User: The target is the Halobacterial output domain-containing protein from Halobacteriales.

Target sequence: MDRQPTYDPTTDTYLTTFSPTDTAASIAVVAALTDVRHCSTTDLEPLYDGLDTDALDALVDGAGPSLEVRFSVDGFGVLVTSTGRIEVTPPE

Starting antibody Fv, numbered sequentially along each chain: VH: EVQLQQSGADLVKPGASVKLSCTASGFNITLLVSHWVKQRPEQGLEWIGRIIALIGSTKYDPKFQGKATITTDTSSNTAYLQLSSLTSEDTAVYYCASQRVTKRSRILYWGQGTSVTVSS VL: DIQMTQSPASLSASVGETVTITCRASGNINNNLAWYQQKQGKSPQLLVYSASNLADGVPSRFSGSGSGTQYSLKINSLQPEDFGSYYCQHLYGYPATFGGGTKLEIK

All structures and binding outcomes here are computed, not measured.

Tell me plainly whether heavy L54I/G56L helps or harms binding.

Model: Neither, really, in the predictions. In CDR-H2, heavy 54 trades target I27 for V30, while leucine at heavy 56 rests against target Y48, which glycine only grazes. These nonpolar contacts bring no net gain, so the parent sequence stays.

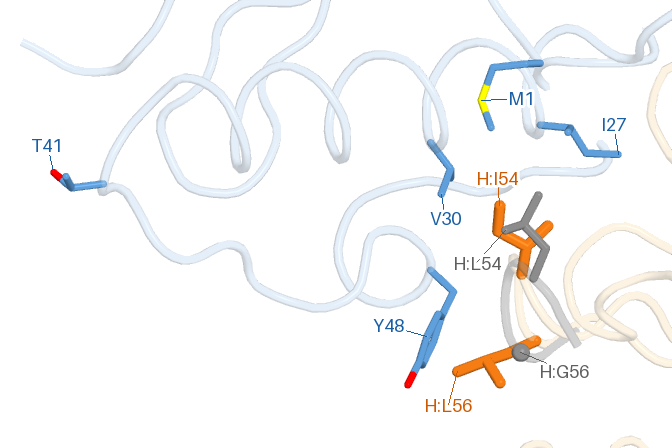
Heavy L54I/G56L near target I27, V30 and Y48, with old side chains gray, new ones orange and target residues blue. These views use one predicted model apiece and draw its polar contacts as dashes; the discussion ignores those that don't recur across predictions.

User: Is heavy T102E harmful or helpful?

Model: Very harmful, the predictions suggest. Heavy T102, in CDR-H3, lies against target M1, whereas the glutamate variant cannot be placed reliably. A longer, charged side chain may fit this loop poorly.

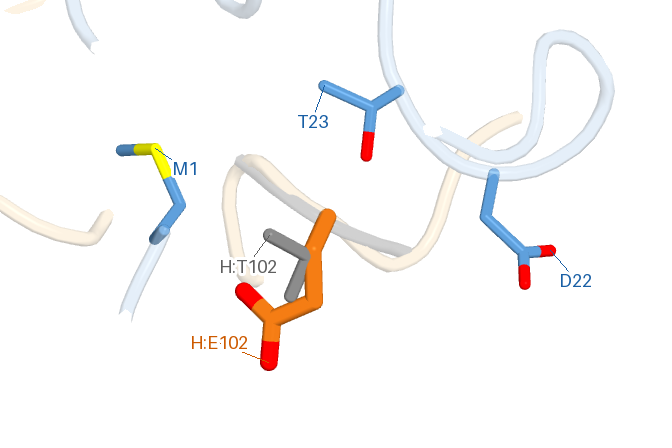
Heavy T102E overlaid on the parent pose, near target M1, D22 and T23.

User: Would heavy I55P disrupt binding?

Model: Yes, predicted binding is severely disrupted. Heavy I55 nestles against target I27, V30 and Y48. With proline, no dependable pose emerges, perhaps because its ring covers less of this hydrophobic patch and constrains the backbone.

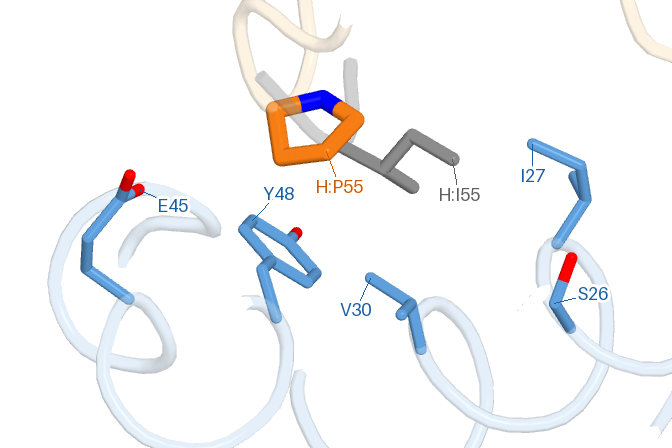
Heavy I55P overlaid on the parent pose, near target I27, V30 and Y48.

User: Tell me plainly whether heavy L54F/I55N/T102S helps or harms.

Model: It harms predicted binding greatly and leaves the pose uncertain. The original residues touch target I27, V30, Y48 and M1. Polar asparagine on the hydrophobic patch is a plausible cause, but the changes are not separated.

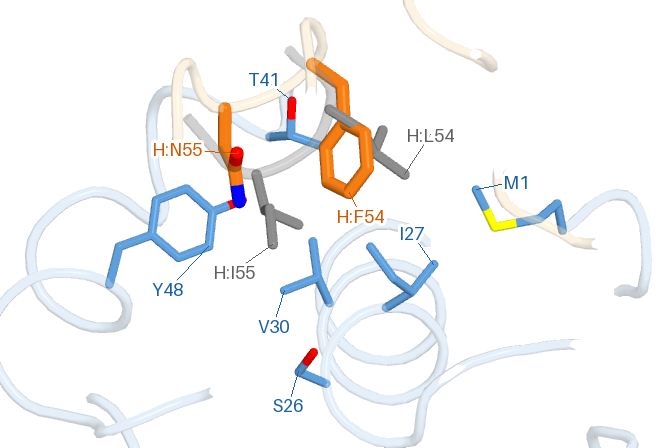
Heavy I55N and L54F overlaid on the parent pose, near target I27, V30 and Y48.

User: Is heavy K59R/R104H harmful or helpful?

Model: Harmful, going by the predictions. Heavy K59 forms a salt bridge with target D54. Heavy R104 forms one with target D61, hydrogen-bonds to the backbone of P20 and D22, and lies along D22, T23 and A24. The variant's placement is unclear. Shorter, mostly neutral histidine probably cannot do all that, though heavy K59R may contribute.

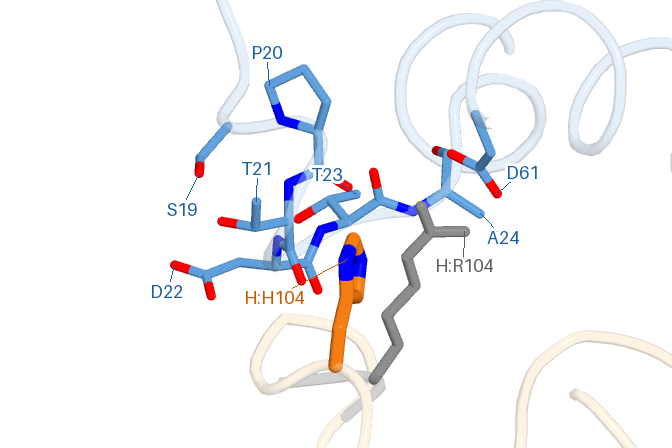
Heavy R104H overlaid on the parent pose, near target P20, D22 and D61.

User: Would heavy L31K/R104S disrupt binding?

Model: Yes, modelled binding weakens, with no trustworthy pose. Heavy L31, in CDR-H1, only brushes target M1, so losing the arginine's reach and charge seems the likelier cause.

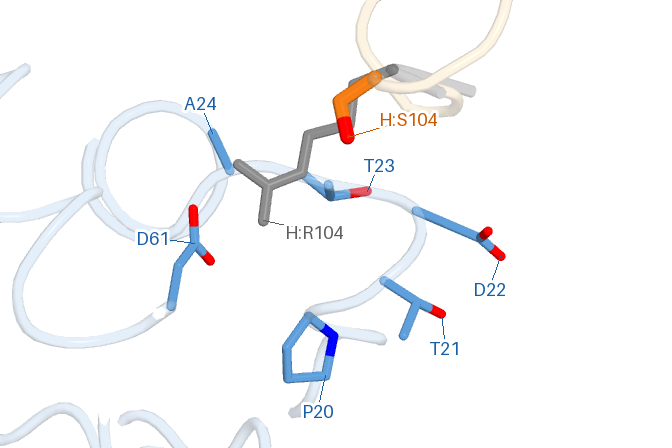
Heavy R104S overlaid on the parent pose, near target P20, D22 and D61.

User: Tell me plainly whether heavy R104L alone helps or harms.

Model: It harms predicted binding badly, and the pose is unresolved. This isolates the arginine's importance. Leucine can neither pair with target D61 nor donate side-chain hydrogen bonds, so bulk alone seems insufficient.

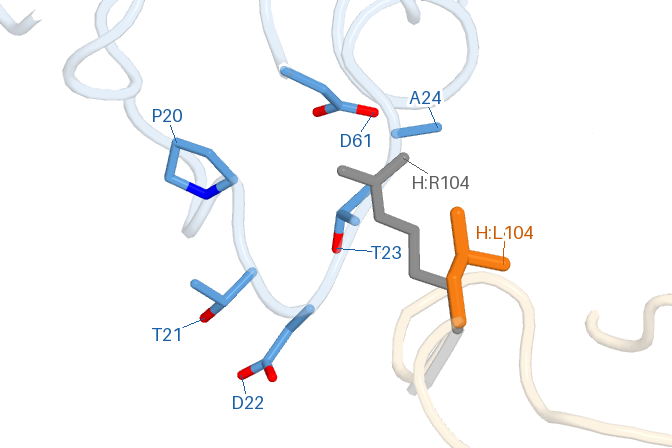
Heavy R104L overlaid on the parent pose, near target P20, A24 and D61.

User: Is heavy L54H/I55M/V101T harmful or helpful?

Model: Strongly harmful, as modelled. All three original residues press on target I27, and the variant has no clear placement. Two more polar side chains and a flexible methionine may cover that hydrophobic residue poorly.

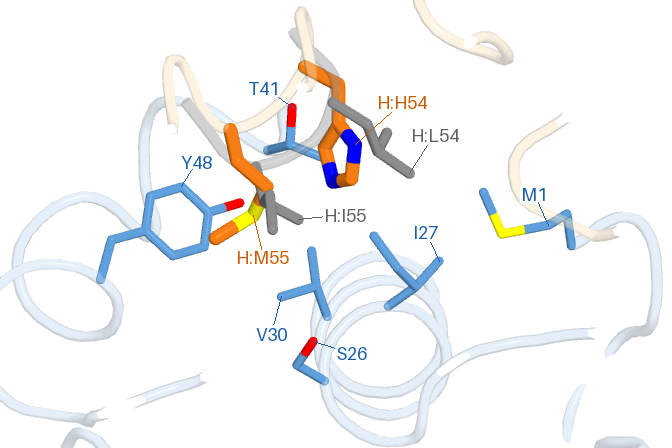
Heavy I55M and L54H overlaid on the parent pose, near target I27, V30 and Y48.

User: Would heavy G56R disrupt binding?

Model: No, it enhances predicted binding. Where glycine just skims target Y48, arginine lies against it and forms a salt bridge with target E45. Heavy I55 also gains contact with target S26. The leucine tried earlier reaches Y48 too, so charge may be the difference, although that trial includes another change. This becomes the parent sequence.

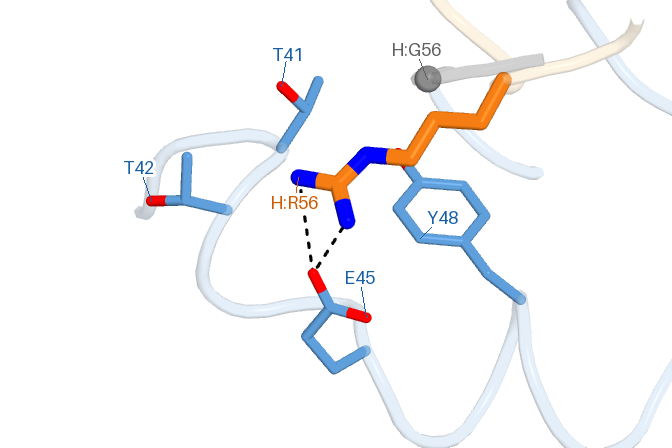
Heavy G56R near target E45 and Y48.

User: Tell me plainly whether heavy T102D helps or harms.

Model: It harms predicted binding sharply. In this parent, heavy T102 lightly touches target D22 and T23, and the aspartate variant has no reliable pose. Repulsion from target D22 is possible with the loop as it stands.

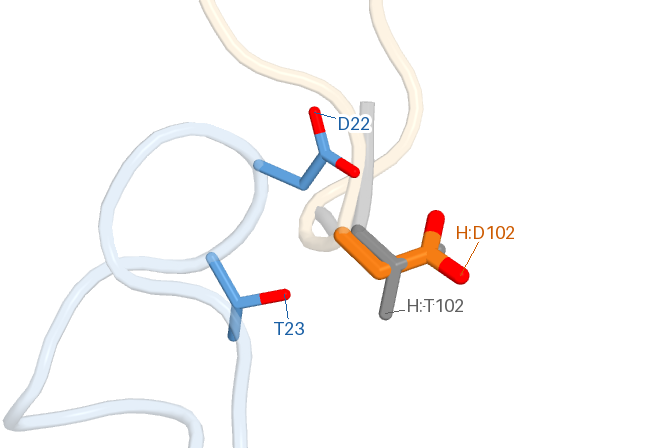
Heavy T102D overlaid on the parent pose, near target D22 and T23.

User: Is heavy L54H/V101M/K103N harmful or helpful?

Model: Very harmful in the predictions, with the pose in doubt. Heavy L54 now touches target I27 and V30 and makes a backbone hydrogen bond to Y48. Heavy V101 touches target I27, and heavy K103 pairs backbones with target D22. Poorer hydrophobic fit or the lost positive charge could be responsible.

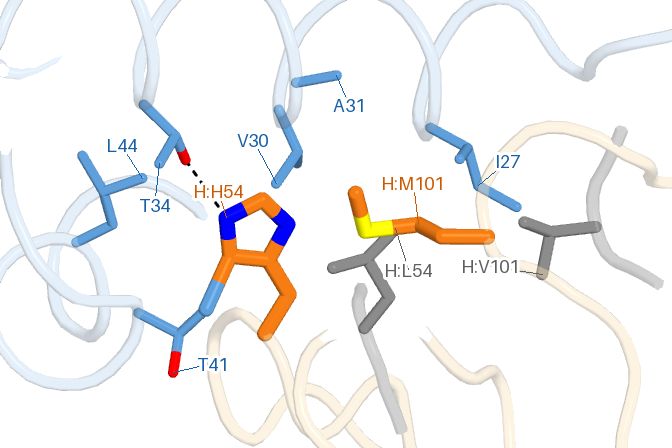
Heavy L54H and V101M near target I27, V30 and A31.

User: Would heavy L54R/S57N/K59S disrupt binding?

Model: Yes, predicted binding falls steeply, and no convincing pose remains. Heavy S57 hydrogen-bonds to target D54, and heavy K59 forms a salt bridge with it. Altering both while putting a charge by target I27 and V30 may undermine two sites at once.

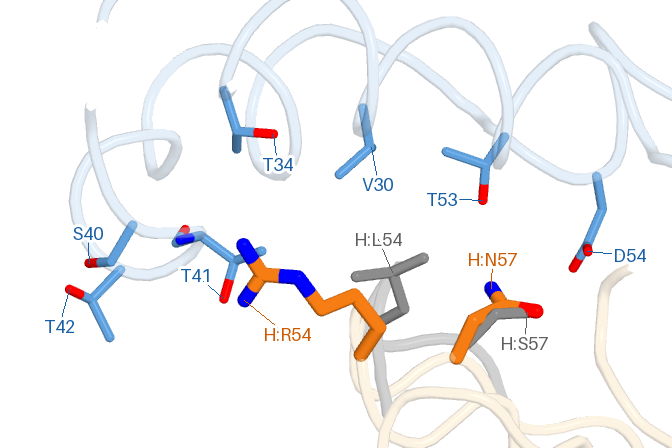
Heavy L54R and S57N overlaid on the parent pose, near target V30, T41 and D54.

User: Tell me plainly whether heavy V33T/L54F helps or harms.

Model: It helps predicted binding. Phenylalanine keeps leucine's contacts and adds target A31, suggesting room for a larger hydrophobe, and that it is not the main problem in the earlier trial with heavy I55N. Heavy 33 has no consistent target contact before or after, but could act indirectly. Both changes join the parent sequence.

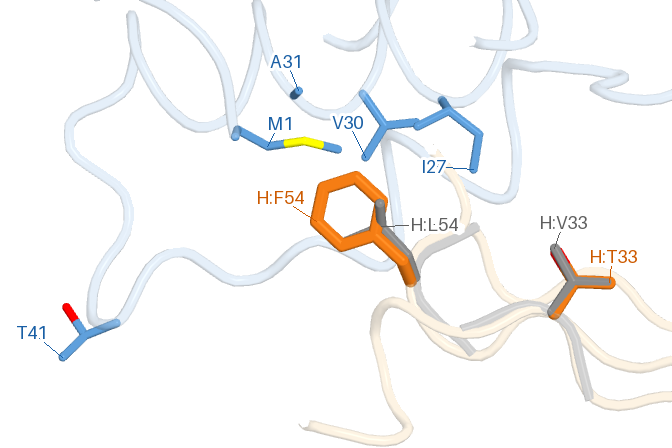
Heavy V33T/L54F with target I27, V30 and A31.

User: Is light N32R harmful or helpful?

Model: Neither, apparently, as modelled. In CDR-L1, asparagine has no lasting target contact, while arginine forms a salt bridge with target D61. That may be redundant with the one from heavy R104. The parent sequence keeps asparagine.

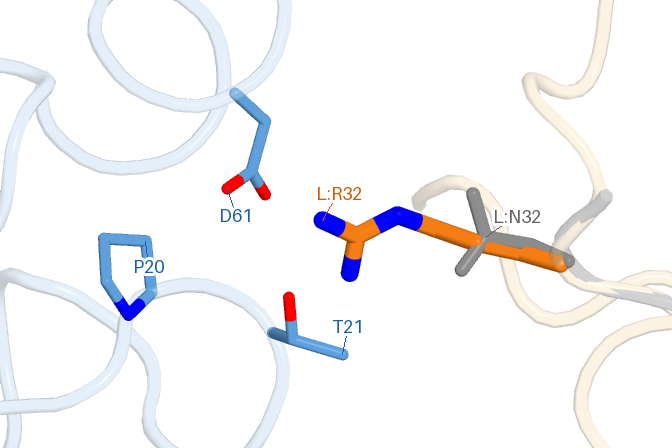
Light N32R near target P20, T21 and D61.

User: Would heavy T102K disrupt binding?

Model: Yes, predicted binding is badly disrupted. Threonine sits against target M1 in this parent, and the lysine variant cannot be placed with confidence. Both charges fare poorly here, so loop shape may matter more than simple repulsion.

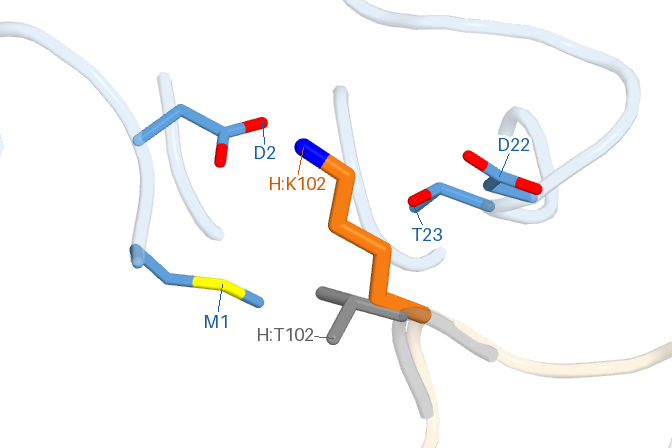
Heavy T102K overlaid on the parent pose, near target M1, D22 and T23.

User: Tell me plainly whether heavy Q99N/R100P/T102D helps or harms.

Model: It helps predicted binding. Heavy 99 and 100 make no regular target contact either way, and heavy 102 leaves target M1 to graze D22 and T23. Heavy R106 gains a salt bridge with target D22, while heavy R50 loses one with target D54. Since heavy T102D alone fares badly in an earlier parent, proline may reshape CDR-H3 to accommodate it, though no change can be credited separately. All three are kept.

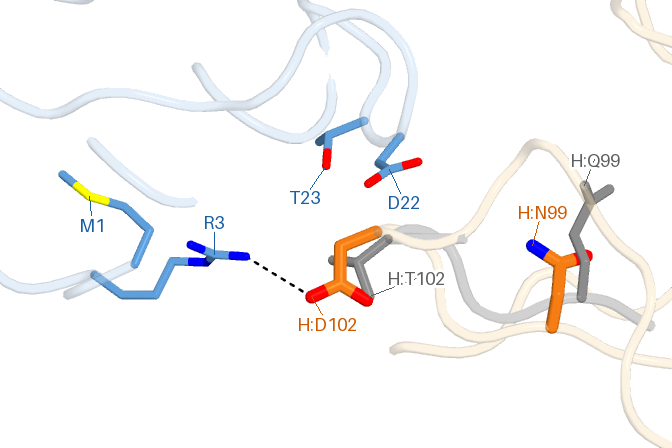
Heavy T102D and Q99N with target M1, D22 and T23.

User: Which design is best overall, and what does this target want?

Model: The best carries heavy V33T/L54F/G56R/Q99N/R100P/T102D. Its predicted binding is far better than the start's, with moderate confidence in the interface.

Final sequence: VH: EVQLQQSGADLVKPGASVKLSCTASGFNITLLTSHWVKQRPEQGLEWIGRIIAFIRSTKYDPKFQGKATITTDTSSNTAYLQLSSLTSEDTAVYYCASNPVDKRSRILYWGQGTSVTVSS VL: DIQMTQSPASLSASVGETVTITCRASGNINNNLAWYQQKQGKSPQLLVYSASNLADGVPSRFSGSGSGTQYSLKINSLQPEDFGSYYCQHLYGYPATFGGGTKLEIK

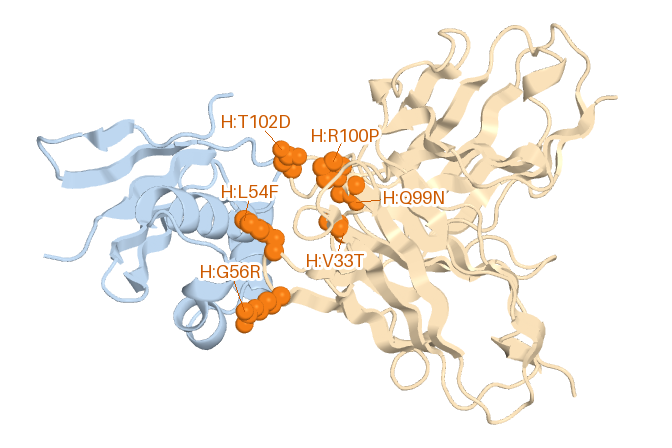
The final complex, with the target pale blue, the binder pale orange and changed side chains as orange spheres.

The predictions favor a hydrophobic center flanked by positive charges. Heavy I52, F54, I55 and V101 cover target I27, with the phenylalanine also reaching target V30, A31 and T41. Around them, long basic side chains meet acids: heavy R56 with target E45, heavy K59 with target D54, heavy R104 with target D61, and heavy R106 with target D22. Heavy K103 and R104 also pair with the backbone of target D22.

The predictions disfavor replacing heavy R104, proline at heavy 55, and combinations that put polar or charged residues on the hydrophobic patch. A second salt bridge to target D61 brings no clear predicted gain. Avoid a charge at heavy 102 on its own; aspartate is favored there only alongside heavy Q99N/R100P.